Mutations in a minibinder against a Bacteroidota ATP-dependent zinc protease

The target is an ATP-dependent zinc protease from Bacteroidota, or possibly one domain of it.

Target sequence: MRMKSSYTIGRNDIIDLPELDLFNIKAKIDTGAFTSALHCSRIKVSDREGTPIVSFQISGATIGRKGSTKFETSDFTQRKIKSSTGHIENRVIIKTRLVLFGKKFRTEFSLTDRSGMKFPVLLGRKFLKKGFVVDVREENLSFKMKIAQ

Starting binder sequence: MSREEKKRIIREAMEFLKELRRLAEEGDVDEMFEALLRMQRVLRRNPEFRELWSAYASFPYVKEFIDWLFEELEKKLAE

The predicted pose of the binder on its target:
Amino acid sequence: MRMKSSYTIGRNDIIDLPELDLFNIKAKIDTGAFTSALHCSRIKVSDREGTPIVSFQISGATIGRKGSTKFETSDFTQRKIKSSTGHIENRVIIKTRLVLFGKKFRTEFSLTDRSGMKFPVLLGRKFLKKGFVVDVREENLSFKMKIAQ
Amino acid sequence: MSREEKKRIIREAMEFLKELRRLAEEGDVDEMFEALLRMQRVLRRNPEFRELWSAYASFPYVKEFIDWLFEELEKKLAE
Repeated sequence: MRMKSSYTIGRNDIIDLPELDLFNIKAKIDTGAFTSALHCSRIKVSDREGTPIVSFQISGATIGRKGSTKFETSDFTQRKIKSSTGHIENRVIIKTRLVLFGKKFRTEFSLTDRSGMKFPVLLGRKFLKKGFVVDVREENLSFKMKIAQ
Repeated sequence: MSREEKKRIIREAMEFLKELRRLAEEGDVDEMFEALLRMQRVLRRNPEFRELWSAYASFPYVKEFIDWLFEELEKKLAE
């Protein structure tokens, strides 16, 4: 039996999503959500020669780039989710690696088009179950470690 | 992009790297975050240099990335 190490994570941090070419992305720890979320726009599922593809855009202003950046992947699923108001919403879930505390974590992200761009990433309980204890008194614990000598 | 424009971008990036080194000694999270975003913006002006930034996530410490990137840019400036 292998004991799993625990990380203490604060109420927010700064992460990298290198497979999406996204670095130093602000992330909020959201214990109220099960599935992590990535803010993006123009989410579209299409077909390329029989293979389903999802495309989406991330605002460059949010991530230190000019304009917006378009991404495409076939590594996704779709899930119908009932909102708190009873409306059925299709959600695209992508899988990608995030870097936090110098480690890579393969993580699911629901793609959402959200206003209030302070935190383009929300990290939910599914991610946190990988070995995180949340200390709401702290911020940027991973990034502070990364910038320390 | 012209050779002279590439060299100008490299020199600008190297000046930002000196600032990042100073900030790493001071430990100010917000200043370092903003400086890293500015550095990324400078390097992404040229596709060749934007690929250098992709290595950022492979370094557990920013200081190691800064030192590596400075050496890479010096090589390119000498070309």

All structures and outcomes here come from computational prediction and may not reflect real binding.

What R41K produces in the first round is essentially unaltered predicted binding. Arginine and lysine, both long and positive, only graze target Gly64 from helix 2, so little is at stake. The starting sequence remains the working design.

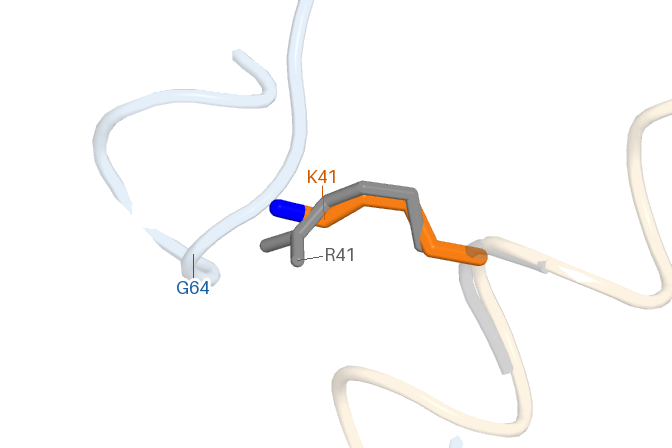
R41K near target Gly64, with the old side chain gray, the new one orange and the target blue. The close-ups each come from a single predicted structure, whose polar contacts are dashed; the text counts only contacts that most of the models share.

Introduced into the binder, V29A gives a predicted affinity that is roughly conserved. Valine in helix 2 rests against target Asn140, Phe143 and Lys144, whereas alanine reaches only Phe143. New backbone hydrogen bonds from binder Tyr56 and Phe59 to target Lys146 may compensate. Valine is retained.

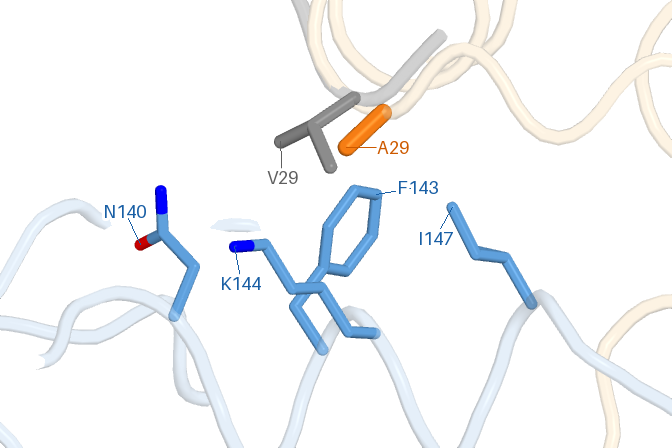
V29A with target Asn140, Phe143, Lys144 and Ile147.

For F33W with R44F, both in helix 2, the prediction is tighter binding. Tryptophan keeps the phenylalanine's contacts with target Ile14, Lys26 and Phe143 and, having a ring NH to donate, hydrogen-bonds to the backbone of target Asn24. Phe44 gives up a salt bridge to target Asp21 but lies against target Arg65 without the former clash of positive charges. Either mutation could be responsible, and both enter the working design.

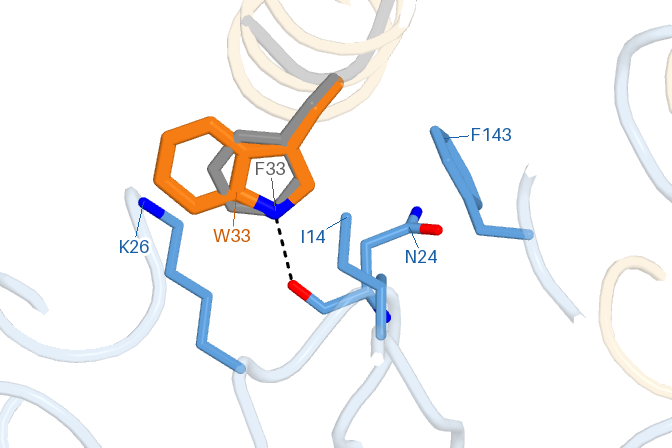
F33W with target Ile14, Asn24, Lys26 and Phe143.

With A57S in place, the modelled binder appears to match the working design. Alanine in helix 3 meets target Asp16, Pro18 and Phe23. Serine adds a hydrogen bond to Asp16 and trades Phe23 for Val99, apparently an even exchange, and is not adopted.

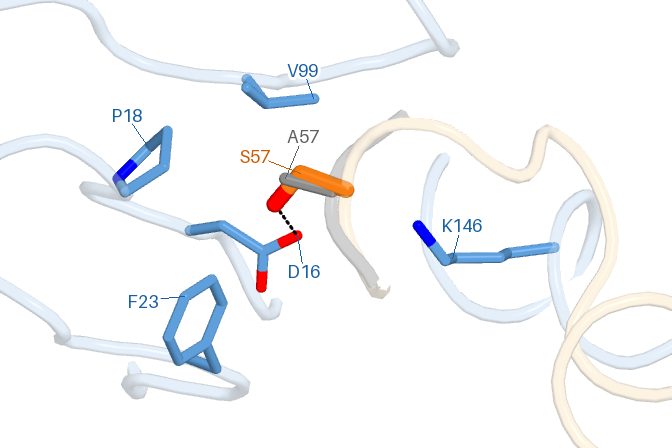
A57S with target Asp16, Pro18, Phe23, Val99 and Lys146.

As a result of L37F, predicted affinity decreases sharply. Leucine in helix 2 only brushes target Phe23, Asn24 and Gly64, while phenylalanine presses against target Ile63 and Gly64. The contacts do not explain the loss, though the rigid ring may be hard to accommodate. Leucine stays.

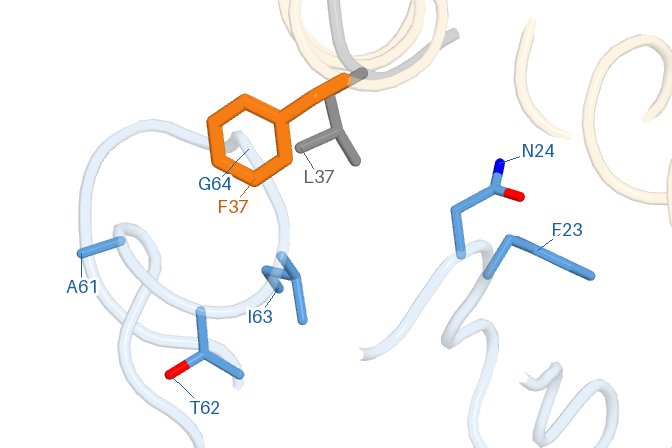
L37F with target Phe23, Asn24 and Ala61 to Gly64.

In this binder, A24E with L36Y greatly reduces predicted binding, and no reliable bound arrangement emerges. Binder Ala24 in helix 1 lies just within reach of target Ile147, and Leu36 in helix 2 sits against target Asn24 and Phe143. A charge beside isoleucine or a bulkier, more polar group beside Phe143 could be at fault. Neither is kept.

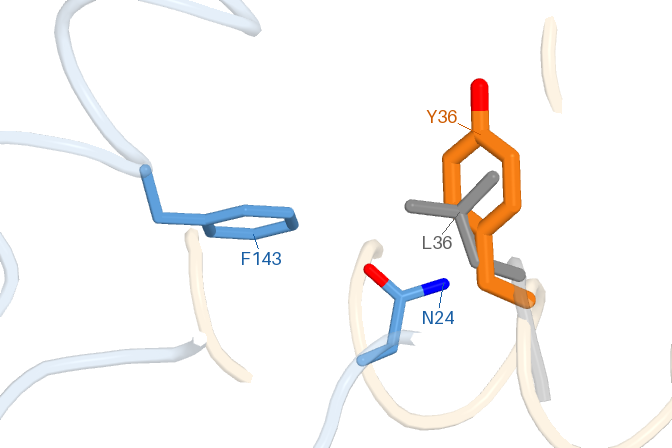
L36Y with target Asn24 and Phe143.

What A57E and V62S produce together is much weaker predicted binding, and the complex cannot be modelled with confidence. Glutamate would bring negative charge near target Asp16. Serine removes the hydrophobic side chain with which Val62, in helix 4, meets target Lys146 and Ile147. Either might account for the loss, and both are discarded.

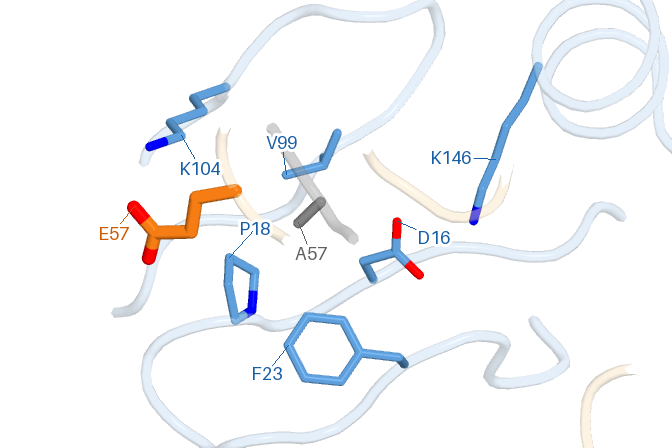
A57E with target residues including Asp16, Pro18 and Phe23.

Introduced together, Q40D and A57H give a predicted affinity that is compromised. In helix 2, Asp40 exchanges the glutamine's contact with target Phe23 for a salt bridge to target Arg65. His57 keeps all the alanine's partners but needs more room. Lost packing or crowding may outweigh the salt bridge, and the pair is dropped.

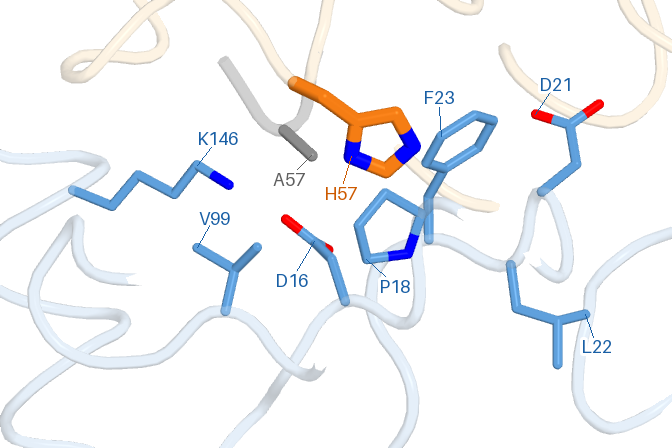
A57H with target residues including Asp16, Pro18 and Phe23.

For W53L with Y56D, both in helix 3, the model indicates far looser binding. Leucine still reaches target Phe23, as tryptophan does. Tyr56 spans target Asp16, Phe23, Asn24 and Lys146; aspartate keeps its hydrogen bond to Asn24 and forms a salt bridge to Lys146, but loses the ring's packing and puts a like charge near Asp16. Binder Ala57 also loses contact with Asp16 and Phe23. Reduced aromatic surface is a plausible cause, and both original residues stay.

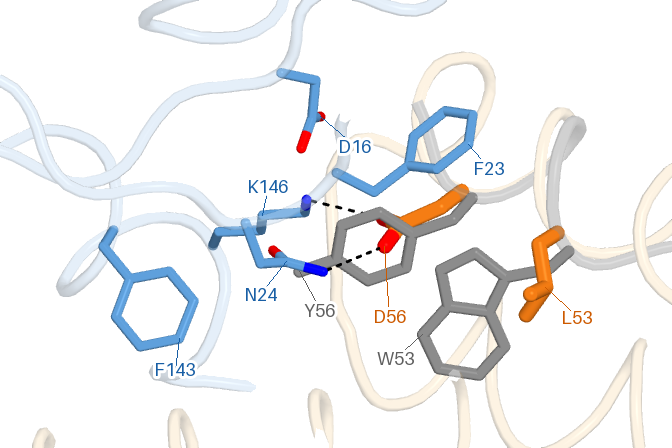
Y56D and W53L with target Asp16, Phe23, Asn24, Phe143 and Lys146.

With S54W and K63H in place, the binder is predicted to fall far short of the working design. Ser54 in helix 3 skims target Phe23, whereas tryptophan leans on target Arg65. In helix 4, binder Lys63 touches target Gln149, but histidine finds no consistent partner. Binder Tyr56 loses Phe23 and Ala57 loses Asp16, suggesting that helix 3 is displaced. Both mutations are rejected.

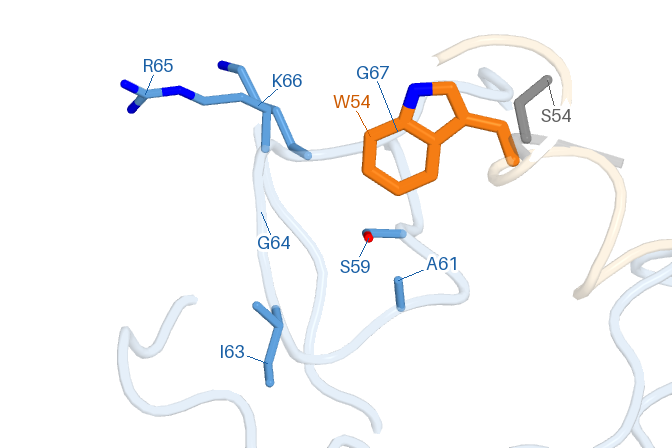
S54W, with the old binder laid onto the new pose, and target residues including Ile63, Gly64 and Arg65.

As a result of V29P and W53K, computed affinity decreases. Proline, which can disturb a helix, meets target Ile147 instead of Asn140, Phe143 and Lys144. Lys53 still touches target Phe23 and gains a salt bridge and a hydrogen bond to target Asp21, but brings positive charge near target Arg65. Binder Ala57 again loses Asp16 and Phe23. The two effects cannot be separated, and neither mutation is carried forward.

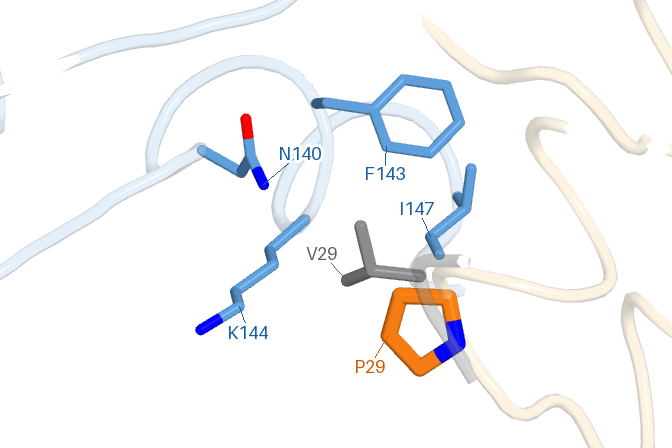
V29P with target Asn140, Phe143, Lys144 and Ile147.

In this binder, M32V does not appreciably alter predicted binding. From helix 2, both methionine and valine contact target Phe143 and Ile147, so a shorter hydrophobic side chain seems sufficient. Methionine remains.

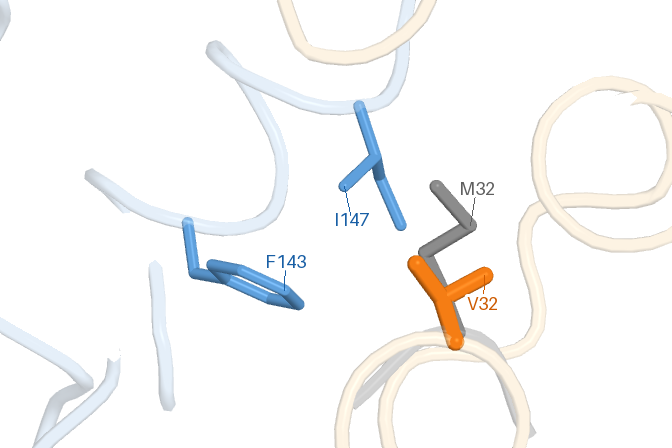
M32V with target Phe143 and Ile147.

What A24L produces is tighter predicted binding. Where alanine only approaches target Ile147, leucine extends from helix 1 to lie against both Ile147 and Gln149. Binder Lys63 loses its contact with Gln149, but the added hydrophobic packing probably matters more. Leu24 joins the working design.

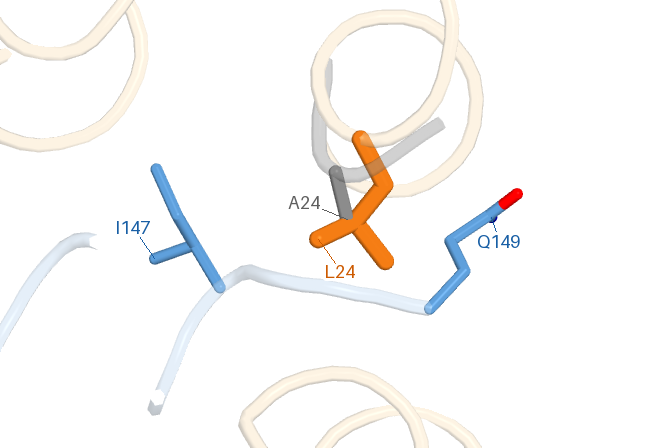
A24L with target Ile147 and Gln149.

Introduced together, V29E and R50V give a predicted affinity that is severely compromised, with no dependable placement on the target. Glutamate puts a charge where valine meets target Phe143, and Val50 in helix 3 cannot form the arginine's salt bridge to target Asp21. Either could be costly, and neither is adopted.

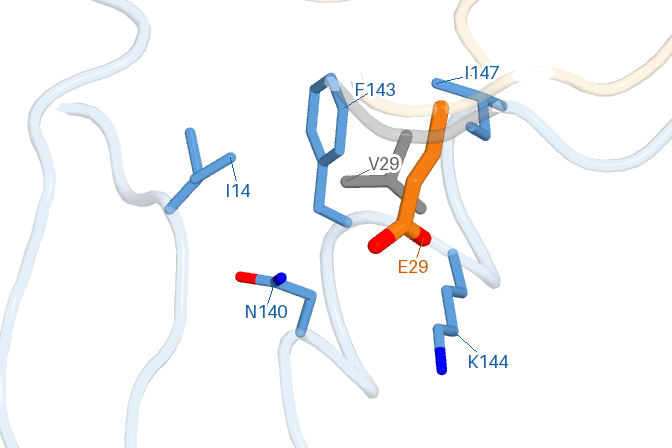
V29E, laid onto the earlier design's pose, with target Ile14, Asn140, Phe143, Lys144 and Ile147.

For V62W, the prediction is much looser binding. Tryptophan preserves the valine's contacts with target Lys146 and Ile147, including the hydrogen bond between its backbone and that of Lys146, and also reaches target Asn24 and Phe143. Binder Gln40 gains hydrogen bonds as well. However, binder Leu24, Tyr56 and Ala57 lose packing against target Gln149, Asn24 and Pro18 respectively, suggesting that the large ring unsettles its neighbors. Valine stays.

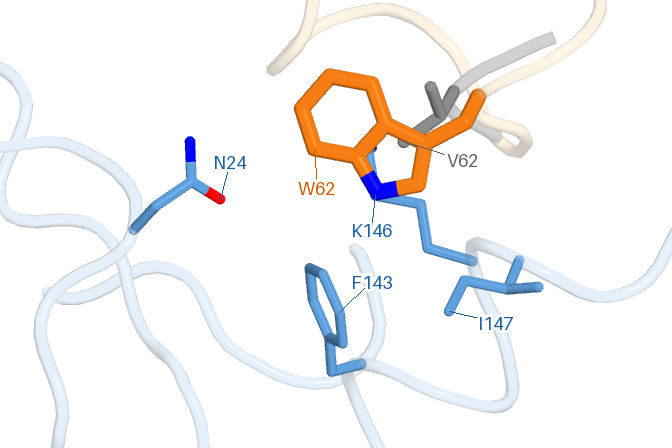
V62W with target Asn24, Phe143, Lys146 and Ile147.

With R41K and A57S in place, the modelled binder appears level with the working design, as each mutation did alone. Lys41 remains at the fringe of target Gly64, and Ser57 again gains a hydrogen bond to target Asp16 while losing Phe23. The pair is not kept.

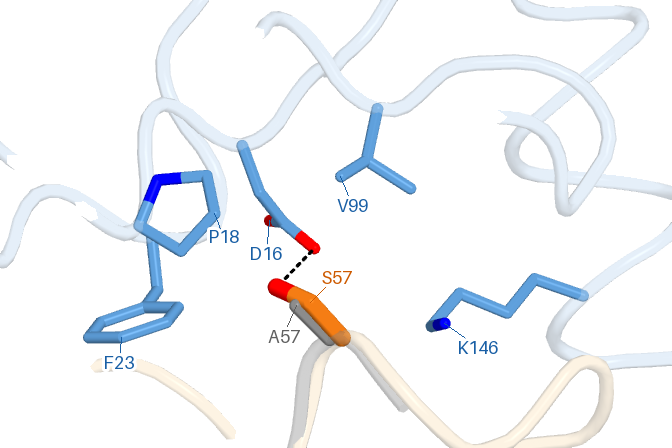
A57S with target Asp16, Pro18, Phe23, Val99 and Lys146.

The best design overall carries A24L, F33W and R44F. It is predicted to bind more tightly than the starting binder, through a confidently modelled interface.

Final binder sequence: MSREEKKRIIREAMEFLKELRRLLEEGDVDEMWEALLRMQRVLFRNPEFRELWSAYASFPYVKEFIDWLFEELEKKLAE

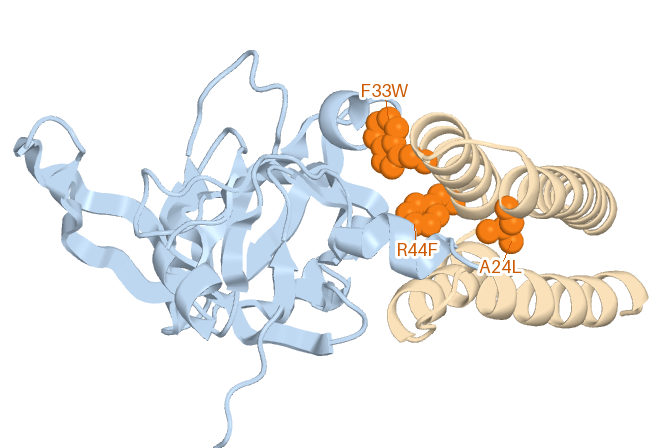
The final complex, with the target pale blue, the binder pale orange and the mutated side chains as orange spheres.

The predictions favor hydrophobic cover for target Phe143 and Ile147, supplied by binder Leu24, Val29, Met32, Leu36 and Val62. Leucine improves on alanine at 24, smaller side chains are tolerated at 29 and 32, and valine is much preferred to tryptophan at 62, where the backbone bonds to target Lys146. Binder Trp33, bonded to the backbone of target Asn24, and Phe44, uncharged beside target Arg65, are favored as a pair.

Around target Phe23, the preferred design keeps aromatic binder residues at 53 and 56, Gln40 alongside and a small residue at 57, with Arg50 pairing with target Asp21. The predictions argue against large rings at binder positions 37 and 62. Less certainly, since the evidence comes from paired mutations, they disfavor added bulk at 36, 54 and 57 and acidic residues at 24, 29, 40, 56 and 57. Extra contacts or salt bridges alone do not ensure better predicted binding, particularly when existing packing is disturbed.